# Substitutions in a minibinder against a ketol-acid reductoisomerase domain

The target is the KARI C-terminal knotted domain of the probable mitochondrial ketol-acid reductoisomerase from Schizosaccharomyces pombe.

Target sequence: TFKKEVISDLVGERGCLMGGINGLFLAQYQVLRERGHSPAEAFNETVEEATQSLYPLIGKYGLDYMFAACSTTARRGAIDWTPRFLEANKKVLNELYDNVENGNEAKRSLEYNSAPNYRELYDKELEEIRNLEIWKAGEVVRSLRPEH

Starting binder: DDDDEDEEDSEEQLKKYYDDFELLLMLLADDDDGDDDDFDSDEMIKIIRQFLIQIKKDMEGVPNEEIREEFIVVYDIYVRLLDELERVQ

The predicted pose of the binder on its target:
């Protein structure tokens, strides 16, 4: 139905399509940096490897194929840690779903999107994102990619 | 070349207005007569009036007449929604 489609879209974009993935990338990047990894290494081991190498395999061939393409050590660790990430993410996603379902998320979006200074607020948010260390490291890493 | 950049900016703006209209429709479908204080008709009317101001301002900045007509279409759907909400009040 229309309602279910809008709810699933709002949950999806805030969750695994955009918000949740960005939150995971940021969290892992920050932990690696705090533990002494360089910005380039932290970016490579999060955003770069995931988006350029592993996630396309999931979409094309499925998760089991991507796991099989990785080392046995990597596969073991990923399987062992999946339940912890599942539990943590379900807590956040249930809270998210409740706020989408009760209309709070839509109201918040509409209040922001209808503001007289919307464009200024939007531009400021994008500037803040662009200036995060992770995405500055990403500019350098992307500039070094081979071209065909 | 410059026309392509203006066209892409306008498409993004139009997409925003259609996406926001969808949210308005969802809230209206969920609004229960007896209950609420979550998002009342007066607040929705104010939000729609703010969107109309935004759309009109964006439309005035568009040099391409065919693209400007697309903004007129989106303006009209927001006006129709506003008229319906004000008539029910």
């Amino acid at each position: 139905t229309f309602k279910k489609e809008v709810i699933s879209d709002l949950v999806g974009e805030r969750g695994c399509l955009m918000g949740g993935i960005n939150g995971l990338f940021l969290a892992q990047y920050q932990v690696l940096r705090e533990r002494g990894h360089s910005p380039a290494e932290a970016f490579n081991e999060t955003v770069e490897e995931a988006t350029q190498s592993l996630y396309p395999l999931i979409g094309k061939y499925g998760l089991d194929y991507m796991f099989a393409a990785c080392s046995t050590t990597a596969r073991r660790g990923a399987i062992d840690w999946t339940p912890r990430f599942l539990e943590a993410n379900k807590k956040v996603l249930n809270e998210l779903y409740d706020n989408v379902e009760n209309g709070n998320e839509a109201k918040r979006s509409l209040e922001y999107n209808s503001a007289p200074n919307y464009r200024e607020l939007y531009d400021k948010e994008l500037e803040e994102i662009r200036n995060l260390e992770i995405w500055k490291a990403g500019e350098v890493v992307r500039s070094l990619r081979p071209e065909h | 070349d410059d026309d392509d950049e203006d066209e892409e900016d306008s498409e993004e703006q139009l997409k925003k207005y259609y996406d926001d209209f969808e949210l308005l429709l969802m809230l209206l479908a969920d609004d229960d007569d007896g209950d609420d204080d979550d998002f009342d008709s007066d607040e929705m009317i104010k939000i729609i009036r703010q969107f109309l101001i935004q759309i009109k301002k964006d439309m005035e900045g568009v040099p391409n007449e065919e693209i400007r007509e697309e903004f007129i279409v989106v303006y009209d759907i927001y006006v129709r929604l506003l008229d319906e909400l004000e008539r029910v009040q």

All structures and changes in binding described here come from computation, not measurement.

## p.Met26Phe

The substitution p.Met26Phe is expected to enhance affinity. Methionine in the binder's first helix touches only target Val6, whereas phenylalanine also reaches Phe2, Lys3, Ile7 and Ala106. The broad ring probably fills this largely nonpolar patch more completely. This variant becomes the best design so far.

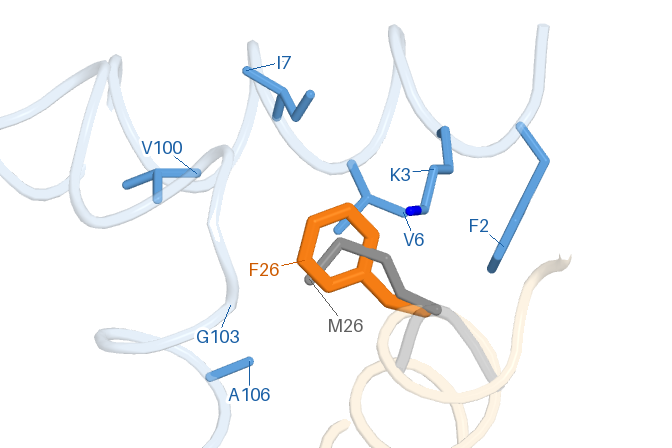
Position 26 with p.Met26Phe (old side chain gray, new orange), among target residues in blue, including Phe2, Val6, Ile7 and Ala106. The close-ups each come from a single predicted structure, whose polar contacts are dashed; the text follows the consensus of the predictions, so the two can differ.

## p.Ala29Ser, p.Glu43Pro and p.Phe51Arg

Together, p.Ala29Ser, p.Glu43Pro and p.Phe51Arg rank lower. In the second helix, Phe51 rests against target Leu110, Asn113 and Ser114. Arginine hydrogen-bonds there but gives up the packing on Leu110, and binder Lys16, Gln50 and Gln54 each lose a hydrogen bond. Ser29 only grazes the target. Pro43 removes a negative charge near target Glu111, but may strain its helix.

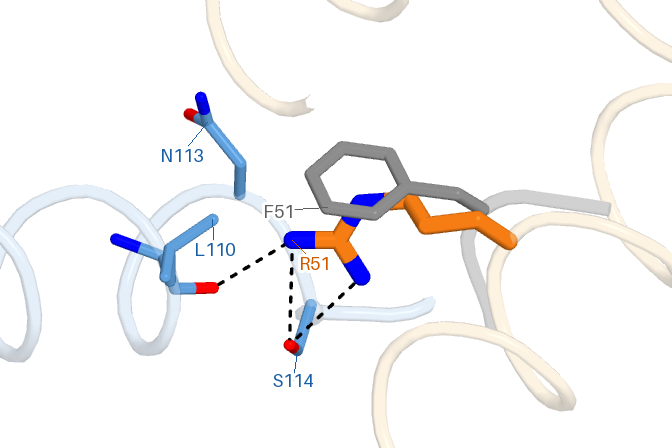
The p.Phe51Arg site beside target Leu110, Asn113 and Ser114.

## p.Asp35Glu

With p.Asp35Glu, predicted affinity is essentially unchanged. Neither acidic side chain makes lasting contact with the target from this loop position, and Asp35 stays.

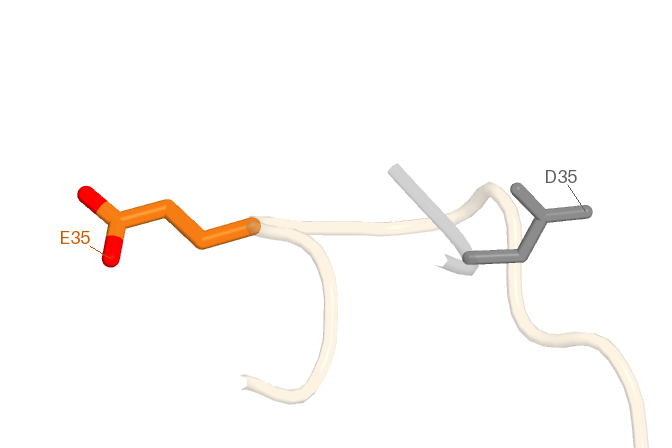
The p.Asp35Glu site, old binder overlaid on the new pose, with no target residue close enough to draw.

## p.Phe39Met

The p.Phe39Met variant ranks about level with the best design so far. Neither loop residue holds a steady target contact in this comparison. A salt bridge appears between binder Glu43 and target Lys107 without evident benefit, and Phe39 is retained.

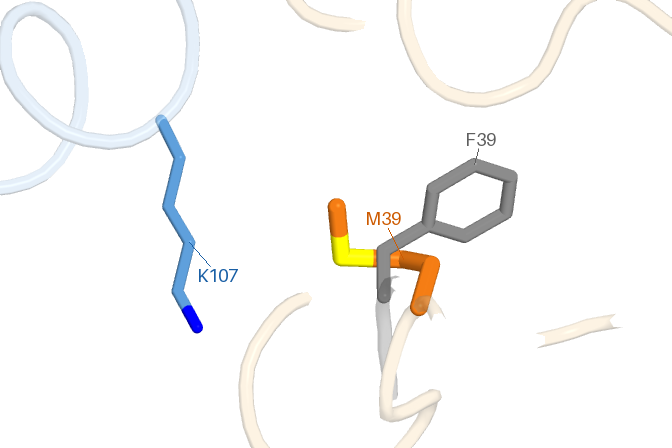
The p.Phe39Met site near target Lys107.

## p.Leu25Lys, p.Asp30Leu and p.Asp58Asn

Combining p.Leu25Lys, p.Asp30Leu and p.Asp58Asn is predicted to stabilize the complex. Lys25 lies against target Phe2 as leucine did, presumably using its hydrocarbon stem. Leu30 brushes target Lys3 and Glu101 to Gly103, where aspartate had no steady contact, and position 58 stays off the interface.

Elsewhere, binder Asp33 and Asp35 gain salt bridges to target Lys3, and binder Asp9 to target Arg119, while binder Gln54 lets go of target Ser114. No single substitution can be credited, and all three pass into the best design so far.

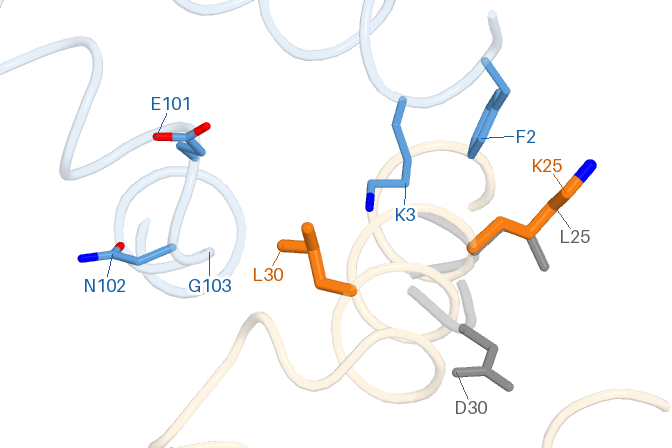
The p.Asp30Leu and p.Leu25Lys sites near target Phe2, Lys3 and Glu101 to Gly103, old binder overlaid on the new pose.

## p.Leu23Ile, p.Asp38Phe and p.Gln50Glu

Predicted affinity is lower with p.Leu23Ile, p.Asp38Phe and p.Gln50Glu. Ile23 keeps leucine's target partners, Leu10, Ala106 and Leu110. Phe38 finds target Asn102, and Glu50 adds a hydrogen bond to target Ser114. However, binder Asp35 and Asp36 lose their salt bridges to target Lys3 and Lys107, which may outweigh these gains.

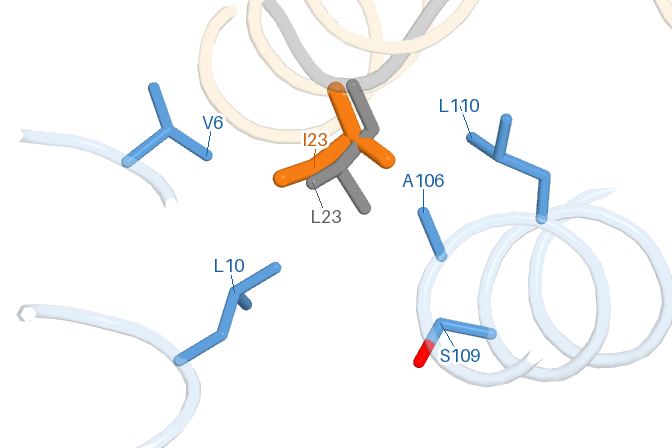
The p.Leu23Ile site among target Leu10, Ala106 and Leu110.

## p.Gln13Glu, p.Leu23Val and p.Phe51Asp

The set p.Gln13Glu, p.Leu23Val and p.Phe51Asp is expected to reduce affinity sharply. The shorter Val23 no longer reaches target Leu10, and Asp51 keeps none of phenylalanine's contacts. Position 13 only skims target Arg119 either way. Weakening two neighboring nonpolar contacts at once is the likely cost.

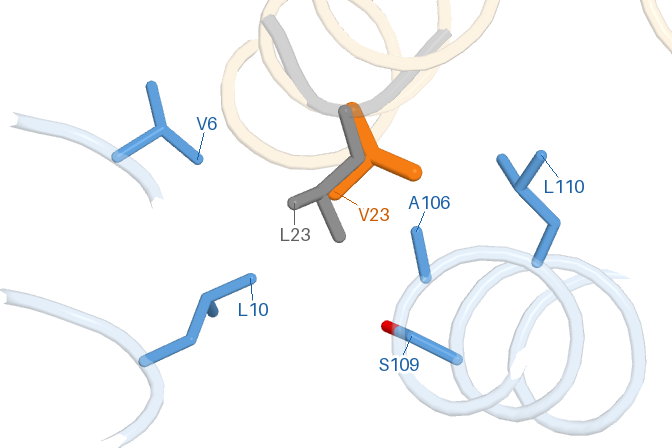
The p.Leu23Val site with target Leu10, Ala106 and Leu110.

## p.Asp20Asn, p.Leu27Ala and p.Asp33Glu

The variant carrying p.Asp20Asn, p.Leu27Ala and p.Asp33Glu ranks lower. Asn20 preserves the hydrogen bond to target Asn113, and Glu33 the salt bridge to target Lys3. Leu27 lay across target Gly103, Ala106 and Lys107, while alanine merely grazes Leu110. That lost packing is a plausible cause, though binder Asp36 also loses its bridge to target Lys107.

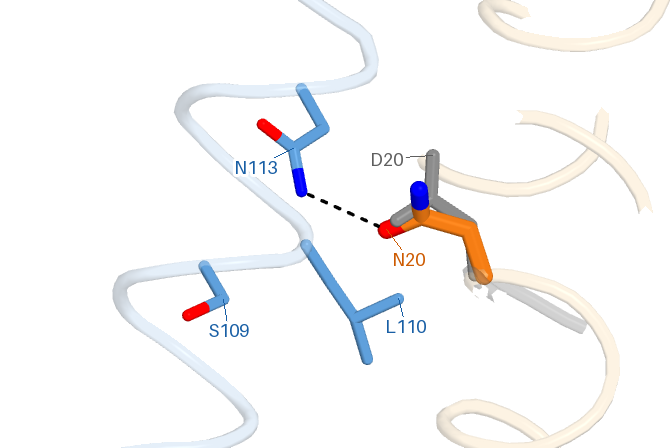
The p.Asp20Asn site beside target Ser109, Leu110 and Asn113.

## p.Glu22Arg

The charge reversal p.Glu22Arg leaves predicted affinity about where it was. Both side chains lean on target Phe2 and Val6, and arginine adds a salt bridge to target Asp9. Such pairs can yield little when water competes for the charges. Glu22 remains.

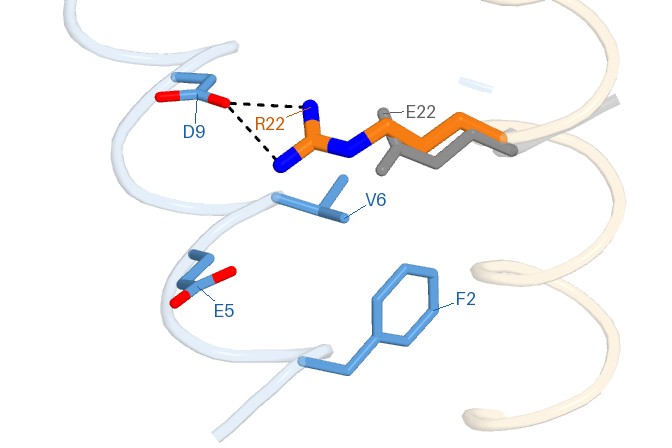
The p.Glu22Arg site with target Phe2, Glu5, Val6 and Asp9.

## p.Leu23Ile, p.Lys25Asn and p.Phe51Tyr

Introducing p.Leu23Ile, p.Lys25Asn and p.Phe51Tyr is predicted to destabilize the complex. Positions 23 and 25 keep their partners. Tyr51 hydrogen-bonds to the target backbone at Asn113 and Ser114, but both it and binder Ile47 come away from target Leu110. Polar bonds may be a poor exchange for covering that leucine, although isoleucine's different branching at 23 could also matter.

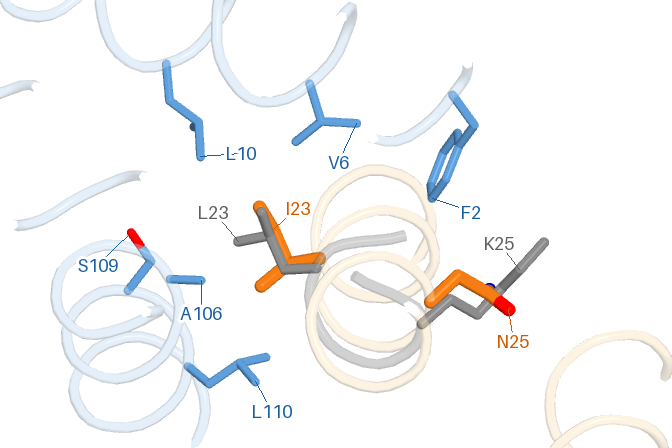
The p.Leu23Ile and p.Lys25Asn sites with target Phe2, Leu10, Ala106 and Leu110.

## p.Asp38Ala

Little change in affinity is predicted for p.Asp38Ala. The loop loses a glancing contact with target Lys107, along with the salt bridge from binder Asp36 to that lysine. This bridge therefore seems dispensable by itself, and is unlikely to explain the earlier declines alone. Asp38 is kept.

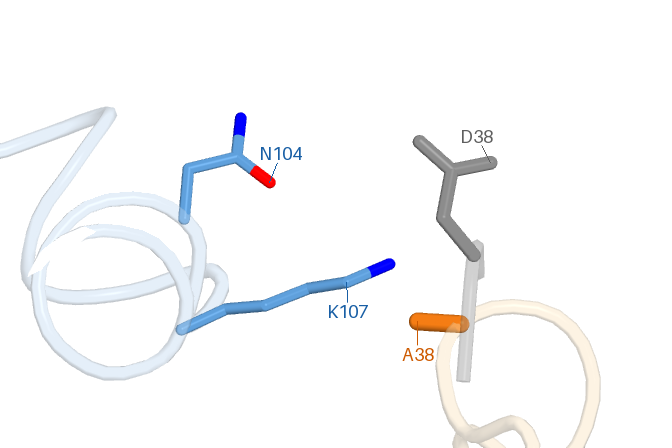
The p.Asp38Ala site near target Asn104 and Lys107.

## p.Leu23Asn, p.Ile47Ser and p.Phe51Met

With p.Leu23Asn, p.Ile47Ser and p.Phe51Met, predicted affinity is far lower. Asn23 puts a polar amide against target Ala106 and Leu110 and misses Leu10. Ser47 and Met51 make no lasting contact, although both original residues covered target Leu110. Binder Phe26 also loses target Phe2 and Ala106, suggesting that the disruption spreads across the interface.

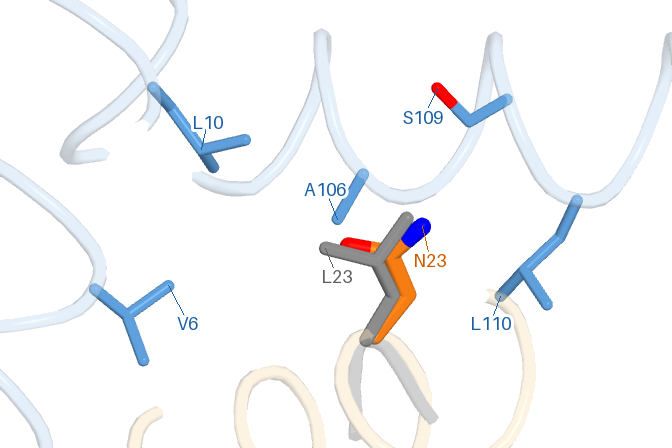
The p.Leu23Asn site among target Leu10, Ala106 and Leu110.

## p.Lys16Ser, p.Leu23Tyr and p.Phe26Val

The combination of p.Lys16Ser, p.Leu23Tyr and p.Phe26Val ranks much lower. Serine loses lysine's hydrogen bond to the target Asn113 backbone and its packing on Asn113 and Tyr118. The bulky Tyr23 trades target Ala106 for Val6. Val26 holds only target Phe2 and Val6, surrendering most of the ring's added reach. Any of the three could contribute.

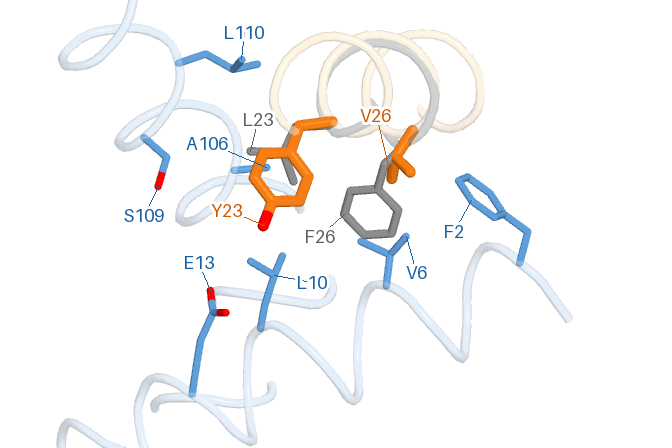
The p.Leu23Tyr and p.Phe26Val sites with target Phe2, Val6, Leu10, Ala106 and Leu110.

## p.Ala29Gln, p.Leu30Asn and p.Asp38Trp

The substitutions p.Ala29Gln, p.Leu30Asn and p.Asp38Trp are expected to reduce affinity. Position 29 shifts from target Lys3 to Phe2, Asn30 hydrogen-bonds to Lys3, and Trp38 settles on target Asn102 and Gly103. Binder Asp35 and Asp36 both lose their salt bridges, as they did with Phe38, so a large ring here may unsettle the acidic loop.

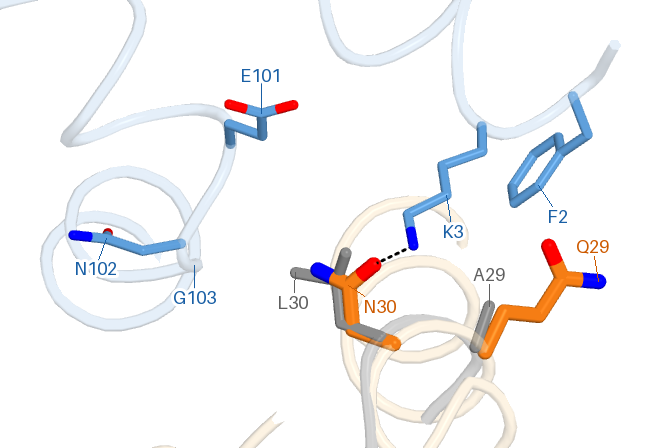
The p.Leu30Asn and p.Ala29Gln sites near target Phe2, Lys3 and Glu101 to Gly103.

## p.Asp38Glu

For p.Asp38Glu, the ranking hardly moves. Glutamate, like aspartate, has only a marginal contact with target Lys107, so the extra length appears to offer nothing. It is not adopted.

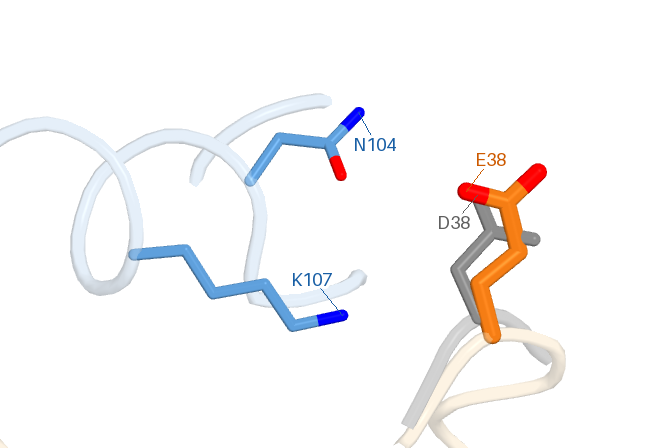
The p.Asp38Glu site near target Asn104 and Lys107.

## p.Asp20Asn, p.Leu28Ala and p.Asp33Glu

Predicted affinity falls with p.Asp20Asn, p.Leu28Ala and p.Asp33Glu. Positions 20 and 33 keep their contacts, and neither residue at 28 steadily touches the target, so direct contacts offer no explanation. Indirectly, binder Lys16 loses target Asn113, and binder Asp36 loses target Lys107. Because Asn20 and Glu33 also accompanied p.Leu27Ala, that earlier decline cannot be assigned to position 27 alone.

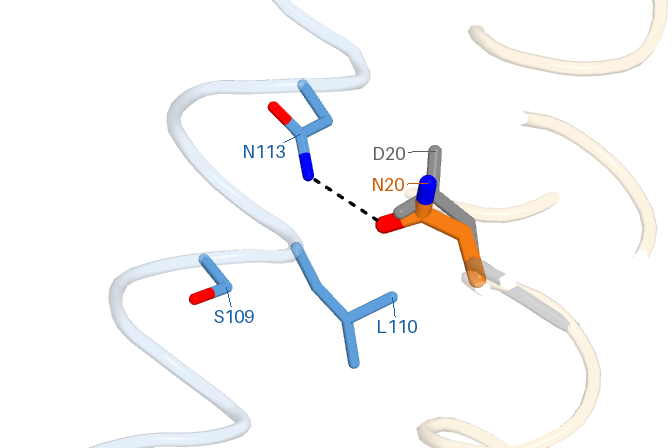
The p.Asp20Asn site with target Ser109, Leu110 and Asn113.

## What the target wants from a binder

The best design overall carries p.Leu25Lys, p.Met26Phe, p.Asp30Leu and p.Asp58Asn. It ranks far higher than the starting binder, and its interface is modelled with confidence.

Final binder: DDDDEDEEDSEEQLKKYYDDFELLKFLLALDDDGDDDDFDSDEMIKIIRQFLIQIKKNMEGVPNEEIREEFIVVYDIYVRLLDELERVQ

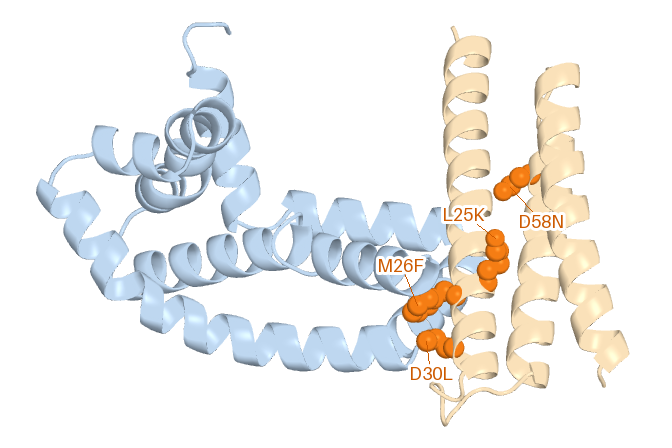
The whole final complex, with the target pale blue, the binder pale orange and side chains that differ from the start as orange spheres.

The predictions favor a well-filled nonpolar center. The clearest case is phenylalanine at binder position 26, spanning target Phe2, Val6, Ile7 and Ala106. Binder Leu23 links target Leu10 to Ala106 and Leu110, Leu27 covers target Gly103, Ala106 and Lys107, and Leu24, Ile47 and Phe51 gather around target Leu110. Every variant replacing Leu23 or Phe51 ranks lower, though each includes other substitutions.

Around this center, the favored design keeps binder Lys16, Asp20 and Gln54 as hydrogen-bond partners for target Asn113, and places acidic side chains near target Lys3, Lys107 and Arg119. Binder positions 22, 35 and 39 tolerate the single substitutions tried, and 38 accepts alanine or glutamate.

The predictions argue against shrinking the central side chains, trading their packing for polar bonds, or relying on an extra peripheral salt bridge. More tentatively, they disfavor large aromatic residues at binder position 38.